Side-chain changes in a nanobody against an anti-sigma factor antagonist

The target is a bacterial anti-sigma factor antagonist, and its binding site spans loops and helices.

Target sequence: MVQGFSASTTHLDNGIVAVHLHGYLDAYTAPQLDEMLGSLVEQGVTRVIMDCAELEYISSAGLGVFMAHLEPLRSAGGDLKICSLNERIATIMDMLGFQHIFHITEHPDQAYAAFMQHPDRQ

Starting nanobody sequence: EVQLVESGGGLVQPGGSLRLSCAASGFTSSILAMAWFRQAPGKEREFVAESLGDGETFYGASVVGRFTMSRDDSKNTVYLQMNSLRAEDTAVYYCAADGPFSGDFGTFYWGQGTLVTVSS

Structure prediction before any mutation:
Amino acid sequence: MVQGFSASTTHLDNGIVAVHLHGYLDAYTAPQLDEMLGSLVEQGVTRVIMDCAELEYISSAGLGVFMAHLEPLRSAGGDLKICSLNERIATIMDMLGFQHIFHITEHPDQAYAAFMQHPDRQ
Amino acid sequence: EVQLVESGGGLVQPGGSLRLSCAASGFTSSILAMAWFRQAPGKEREFVAESLGDGETFYGASVVGRFTMSRDDSKNTVYLQMNSLRAEDTAVYYCAADGPFSGDFGTFYWGQGTLVTVSS
């Protein structure tokens, strides 16, 4: 099975990093994202925006990567914010109650603004 | 052991219809979703349809309006009704299951696939 997933980063002002997801995030591709997020944490990044505008599919494995990195980022004084979900992924998040766990916004500008409205200490 | 067995593939003319089935067995807890994917030769895997645990269904843009996914919980089986078939629908169709749902993320199951050929 050919897998179509990629992720790229944009380093924004104020130590915020946007991670741009493309394609299919499933059990075969989730390790790529897990490694990237781990590397960002090792570099001292605490404020992450998961930009899902080009994310077509996510499985429980992909959601597991989001969950695995949420508490570490928050404990470090940051957060993992999610934006630009398509209708299917938003429904999965709602079904799992993840809107009560993650900060989810419609657009990346809103996620960025949310980091700037609350005191993020570093 | 979790097993997904697809059936119903075959040769069909453009404009025709075909119904795929996927029988699921071996699950010990509820699943997040059942889905259909397809892969044409030389192309990347493409999402086709998904039925979530709450009964909602979603379709890929290339098939919306032509394909309908349904399920029969009494038989633990999902179906893909494919209407108005086109040559570009030619692919191996894979059934997939995402679960278990109970906090053990990362478990994803695939069937072996069933070939659909749309040709005049």

The target's loops present Tyr24, Asp26, Ala27, Tyr57 and Ser59. Its helices supply Ser60, charged Glu87 and Arg88, and a largely hydrophobic patch of Thr91, Ile92, Met95 and Leu96. All structures and binding effects are computed, not measured, and may be mistaken.

Each design modifies the baseline, the best binder so far. Changed residues belong to the binder, and the residues they contact belong to the target.

1. L32F/D54S/F108Y replaces Leu32 and Asp54, both against Met95, and Phe108, against Tyr57 and Ser59. Under these changes, predicted binding is essentially unaffected, and the baseline stays. Phe32 meets Leu96, Ser54 grazes Met95, and Tyr108 hydrogen-bonds to Tyr28 and Tyr57. Lost packing on target Glu87 and Thr91 may offset the gains.

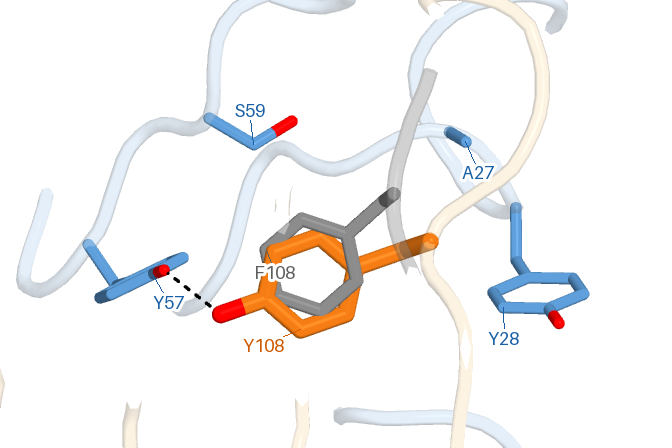
F108Y beside target Tyr28, Tyr57 and Ser59, with the old side chain gray, the new one orange and target residues blue. Only one of the repeated predictions is pictured each time, with dashes for its possible hydrogen bonds; some don't hold up in repeat predictions, and the text doesn't count them.

2. D54K/D98V/F101W alters Asp54 on Met95, Phe101 on Leu96, and Asp98, which hydrogen-bonds to the backbone and side chain of Ser60. According to the model, this likely diminishes binding greatly. No reliable pose emerges, perhaps partly because valine's side chain cannot form those bonds.

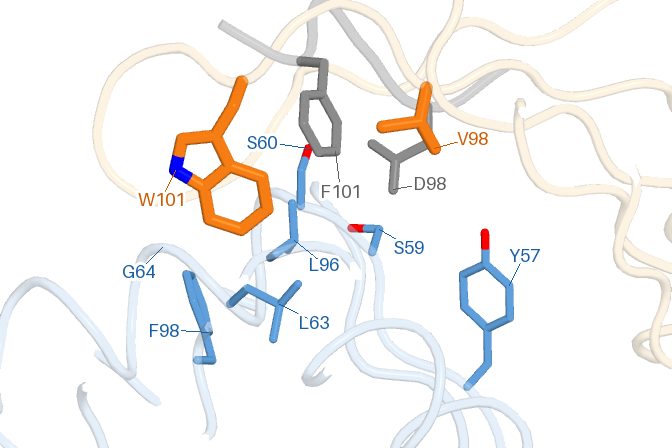
F101W and D98V overlaid on the baseline pose, near target Ser59, Ser60 and Leu96.

3. D54N/T57I/F108E changes Asp54 on Met95, Thr57, which has no stable contact, and Phe108 on Tyr57 and Ser59. The modelled complex is likely tighter, and this becomes the baseline. Asn54 stays on Met95, Ile57 remains unengaged, and Glu108 hydrogen-bonds to Ser59 and the Ala27 backbone. These bonds plausibly outweigh repulsion from target Asp26, although no change is tested alone.

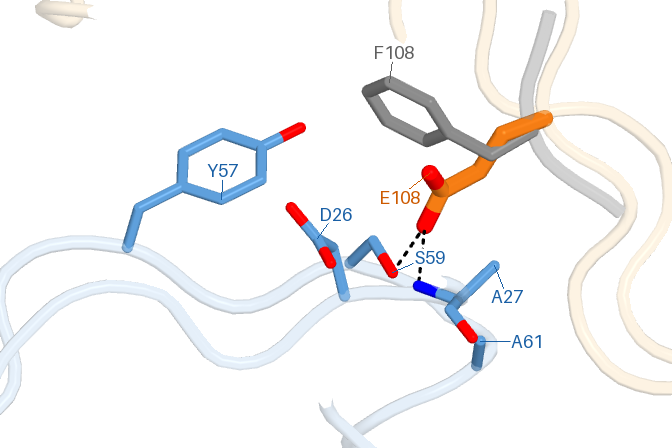
F108E beside target Asp26, Ala27 and Ser59.

4. F58I/F101V/F105Y replaces Phe58, which spans Glu87, Arg88 and Thr91, the now unengaged Phe101, and Phe105, which grazes Gly64. Under these changes, predicted binding is worse. Val101 reaches Ser60 and Leu63, and Tyr105 reaches Ala61 and Val65, but Ile58 loses Glu87 and binder Leu52 loses Thr91. Coverage of that helix may matter more than the added contacts.

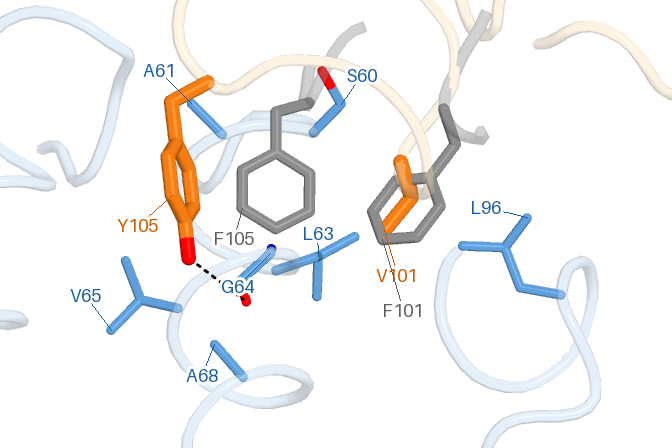
F105Y and F101V near target Ser60, Ala61, Leu63 and Val65.

5. F58R/F101L/F105P changes the same three residues, of which only Phe58 is firmly engaged. The model suggests much weaker binding. The binder adopts another pose, with Arg58 salt-bridged to Asp34 and Leu101 on Tyr28. A positive charge beside target Arg88, or proline's constraint on the loop, may disfavor the original arrangement.

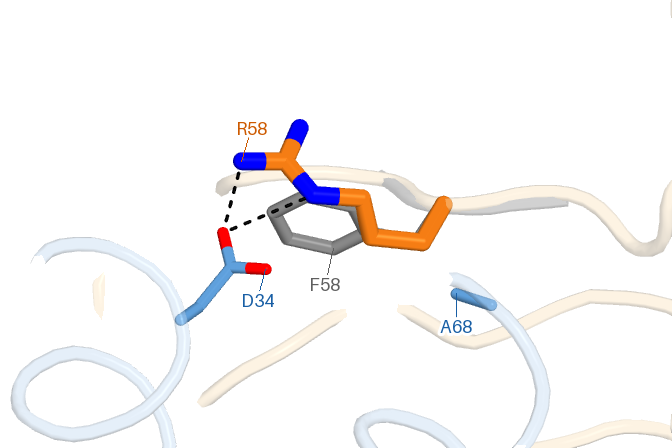
F58R near target Asp34 and Ala68, with the baseline binder overlaid on the new pose.

6. F58N/D98Q/F105Y alters Phe58 on the Arg88 helix, Asp98 on Ser59 and Ser60, and Phe105 near Gly64. The complex is predicted to be far looser. Asn58 retains only Arg88, while Tyr105 rests on Gly64. Gln98 bonds to Tyr57 and the Ser60 backbone but not its hydroxyl. Both losses probably contribute.

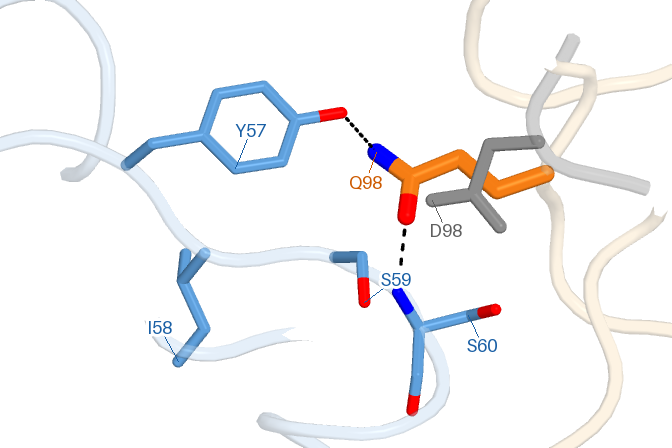
D98Q beside target Tyr57, Ser59 and Ser60.

7. F58L/F101V/G106T replaces Phe58 on the same helix, unengaged Phe101, and Gly106, which skims Ala27, Ser60 and Ala61. Under these changes, computed binding is worse. Val101 gains Ser60, Leu63 and Phe98, but Leu58 loses Glu87 and Thr106 finds no lasting partner. Leucine may cover the helix less well than a flat ring.

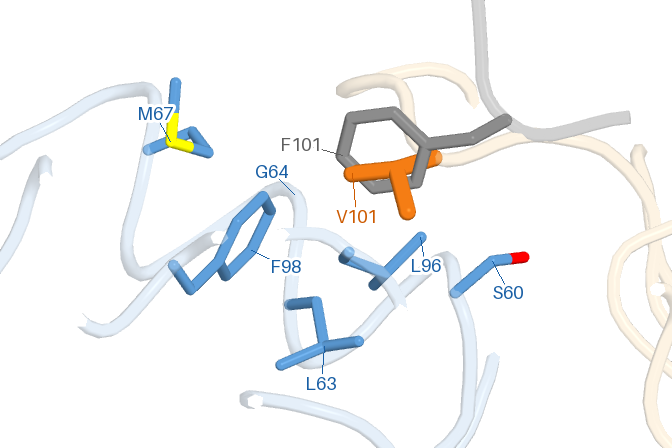
F101V near target Ser60, Leu63 and Phe98.

8. E56L/D98Y/G106E changes Glu56, lightly touching Thr91, Asp98, bonded to Ser60, and Gly106, close to Ser60. By the model's account, this likely diminishes binding sharply. Leu56 and Glu106 make only marginal contact, and Tyr98 lies against Ser59 without either Ser60 bond. The ring seems poorly suited to this small polar site.

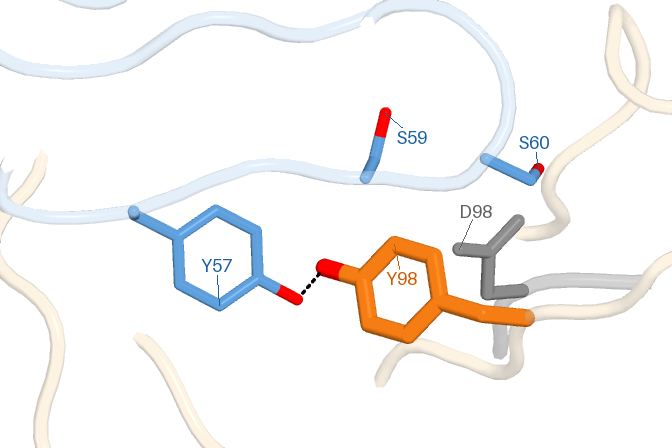
D98Y beside target Tyr57, Ser59 and Ser60.

9. G53E/G106S/T107L alters three glancing contacts: Gly53 near Met95, and Gly106 and Thr107 near Ser60. The modelled complex is likely far looser, and its pose is uncertain. Contacts do not explain this, though either glycine may permit a loop shape that larger residues resist.

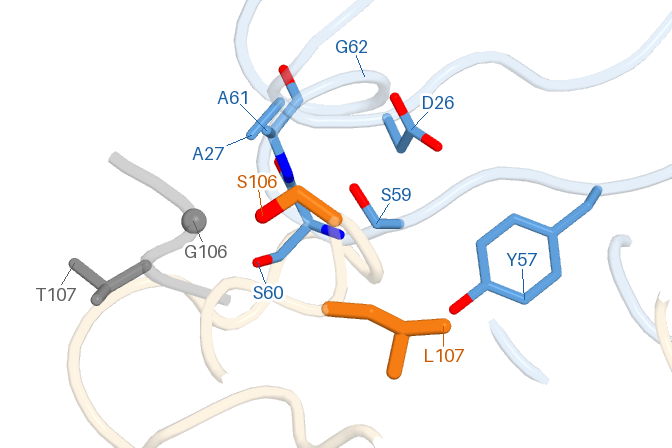
G106S and T107L overlaid on the baseline pose, near target Ala27, Ser60 and Ala61.

10. L32F/L52V/F105L replaces Leu52, seated on Thr91, Ile92 and Met95, along with Leu32, loosely near Ser60, Met95 and Leu96, and Phe105 near Gly64. Under these changes, predicted binding is worse. Phe32 engages Ile92, Met95 and Leu96, Leu105 grazes Ser60, and Val52 loses Thr91. Valine may be too short to span the patch.

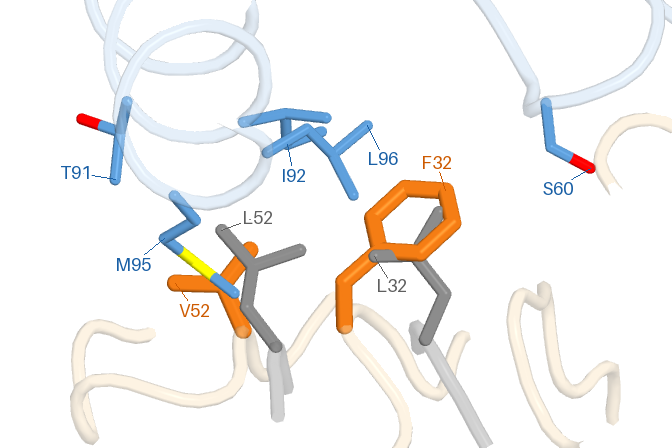
L52V and L32F near target Thr91, Ile92, Met95 and Leu96.

11. F58G/F101H/G106D changes Phe58 on the Arg88 helix, unengaged Phe101, and Gly106 near Ser60. The model indicates a large loss of binding and cannot place the binder reliably. Removing Phe58's ring and burdening position 106 with a charged side chain are both plausible causes.

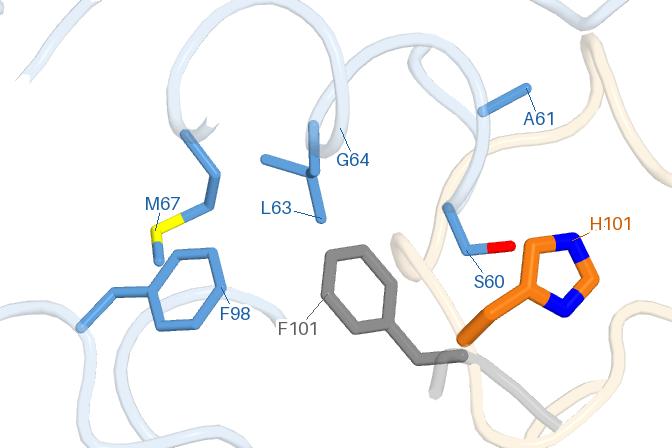
F101H overlaid on the baseline pose, near target Ser60, Leu63 and Gly64.

12. L32T/L52R/F58Y alters Leu32 at the edge of the hydrophobic patch, Leu52 on it, and Phe58 on Glu87, Arg88 and Thr91. The complex is expected to be much looser. No dependable pose results. Arginine may be costly against a hydrophobic surface near target Arg88, so the mild tyrosine change cannot be judged separately.

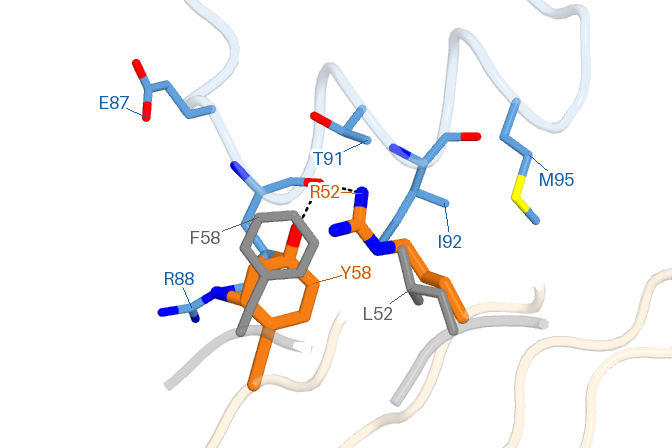
L52R and F58Y near target Glu87, Arg88, Thr91 and Met95.

13. L32V/L52N/E108Q replaces the same two leucines and Glu108, which bonds to Ala27 and Ser59. Under these changes, modelled binding is worse. Gln108 keeps both bonds and adds one to Tyr57, and Val32 meets Leu96. However, Asn52 retains only Met95, and binder Asp98 loses its bond to the Ser60 hydroxyl. These losses may outweigh removing the repulsion with target Asp26.

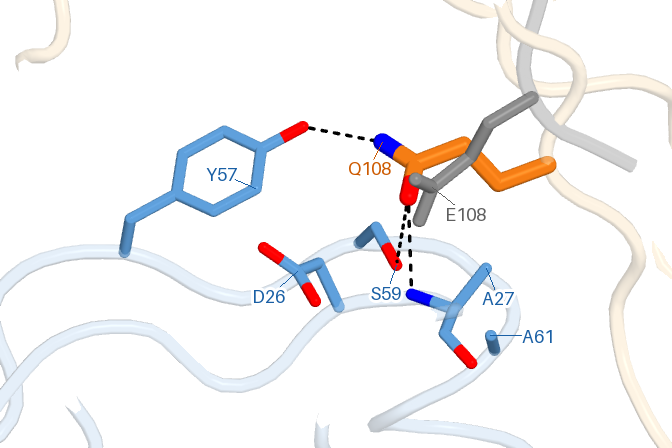
E108Q beside target Asp26, Ala27, Tyr57 and Ser59.

14. L32I/D98T/G99F changes Leu32 at the patch edge, Asp98 on Ser59 and Ser60, and Gly99, which lacks a stable contact. The predicted complex is about as tight as the baseline, which is retained. Ile32 meets Met95 and Leu96, and Thr98 bonds to Tyr57 and, backbone to backbone, Ser60. Phe99 packs broadly, including on Leu63, Ile92 and Leu96, possibly compensating for the lost aspartate.

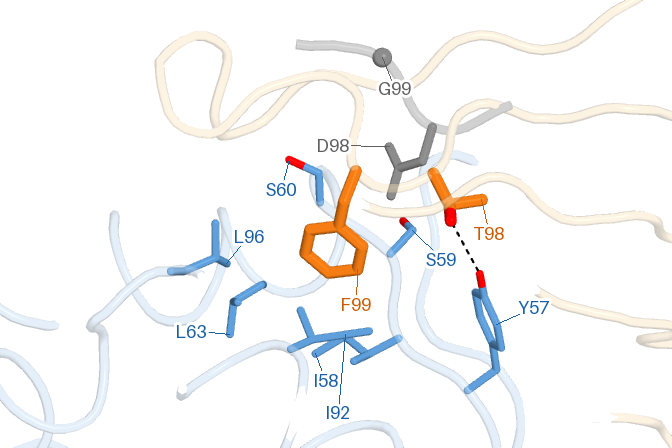
D98T and G99F near target Tyr57, Ser60, Leu63 and Leu96.

15. L32F/D98S/G106R alters Leu32 at the patch edge, Asp98 bonded to Ser60, and Gly106 close to that serine. From the model, this likely diminishes binding greatly. Phe32 covers Ile92, Met95 and Leu96, but neither Ser98 nor Arg106 holds a contact. The extra packing apparently cannot make up for disengaging from target Ser60.

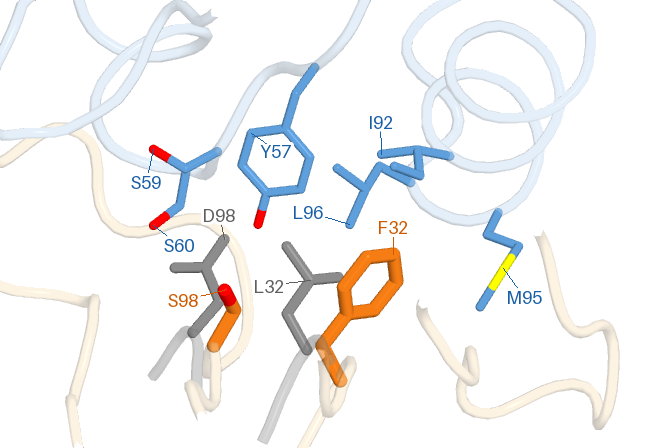
L32F and D98S near target Ser60, Ile92, Met95 and Leu96.

16. A33G/E56K/P100V replaces Ala33 and Pro100, both without stable contacts, and Glu56, which grazes Thr91. The modelled complex is likely tighter, and the changes are kept. Lys56 forms a salt bridge with Glu87, Val100 brushes Ser60, and Gly33 stays unengaged, while binder Arg45 loses its bridge to Asp26. The charge reversal plausibly helps, although altered loop flexibility may also contribute.

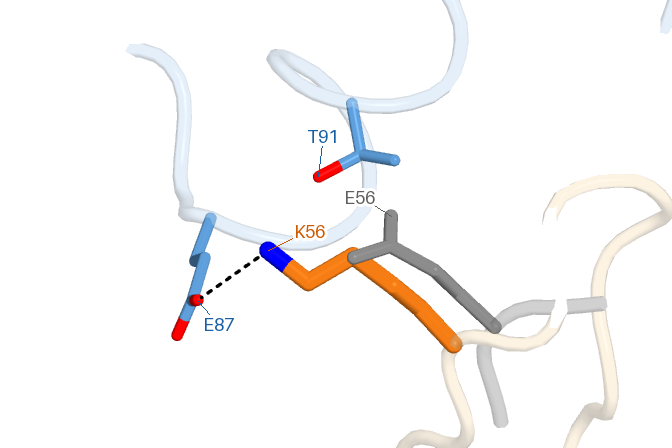
E56K beside target Glu87 and Thr91.

Design 16 is the best overall, carrying A33G/D54N/E56K/T57I/P100V/F108E. It is predicted to bind far better than the starting nanobody, with moderate confidence in the interface.

Final sequence: EVQLVESGGGLVQPGGSLRLSCAASGFTSSILGMAWFRQAPGKEREFVAESLGNGKIFYGASVVGRFTMSRDDSKNTVYLQMNSLRAEDTAVYYCAADGVFSGDFGTEYWGQGTLVTVSS

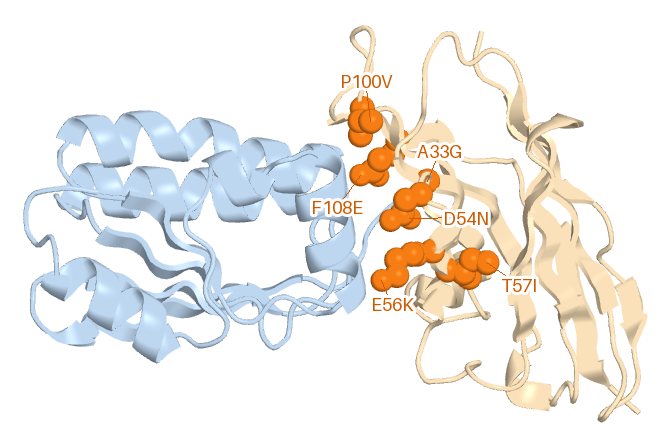
The final complex, with the target pale blue, the binder pale orange and side chains that differ from the start as orange spheres.

On the target's Glu87–Leu96 stretch, the predictions favor hydrophobic coverage bordered by complementary charges. Binder Leu32 and Leu52 cover the patch, Phe58 lies across Glu87, Arg88 and Thr91, and binder Glu50 and Lys56 pair with Arg88 and Glu87, respectively. Binder Phe37 and Phe47, never varied, provide aromatic packing on Tyr24 and Tyr57.

Around target Ala27, Ser59 and Ser60, the predictions favor hydrogen-bond acceptors, supplied by binder Asp98 and Glu108, and a glycine at 106 whose backbone bonds to Ser60. They disfavor shorter or polar residues at binder position 52, loss of the ring at 58, any side chain at 106, and removal of Asp98 without compensating contacts. Because every design combines changes, each preference remains an inference.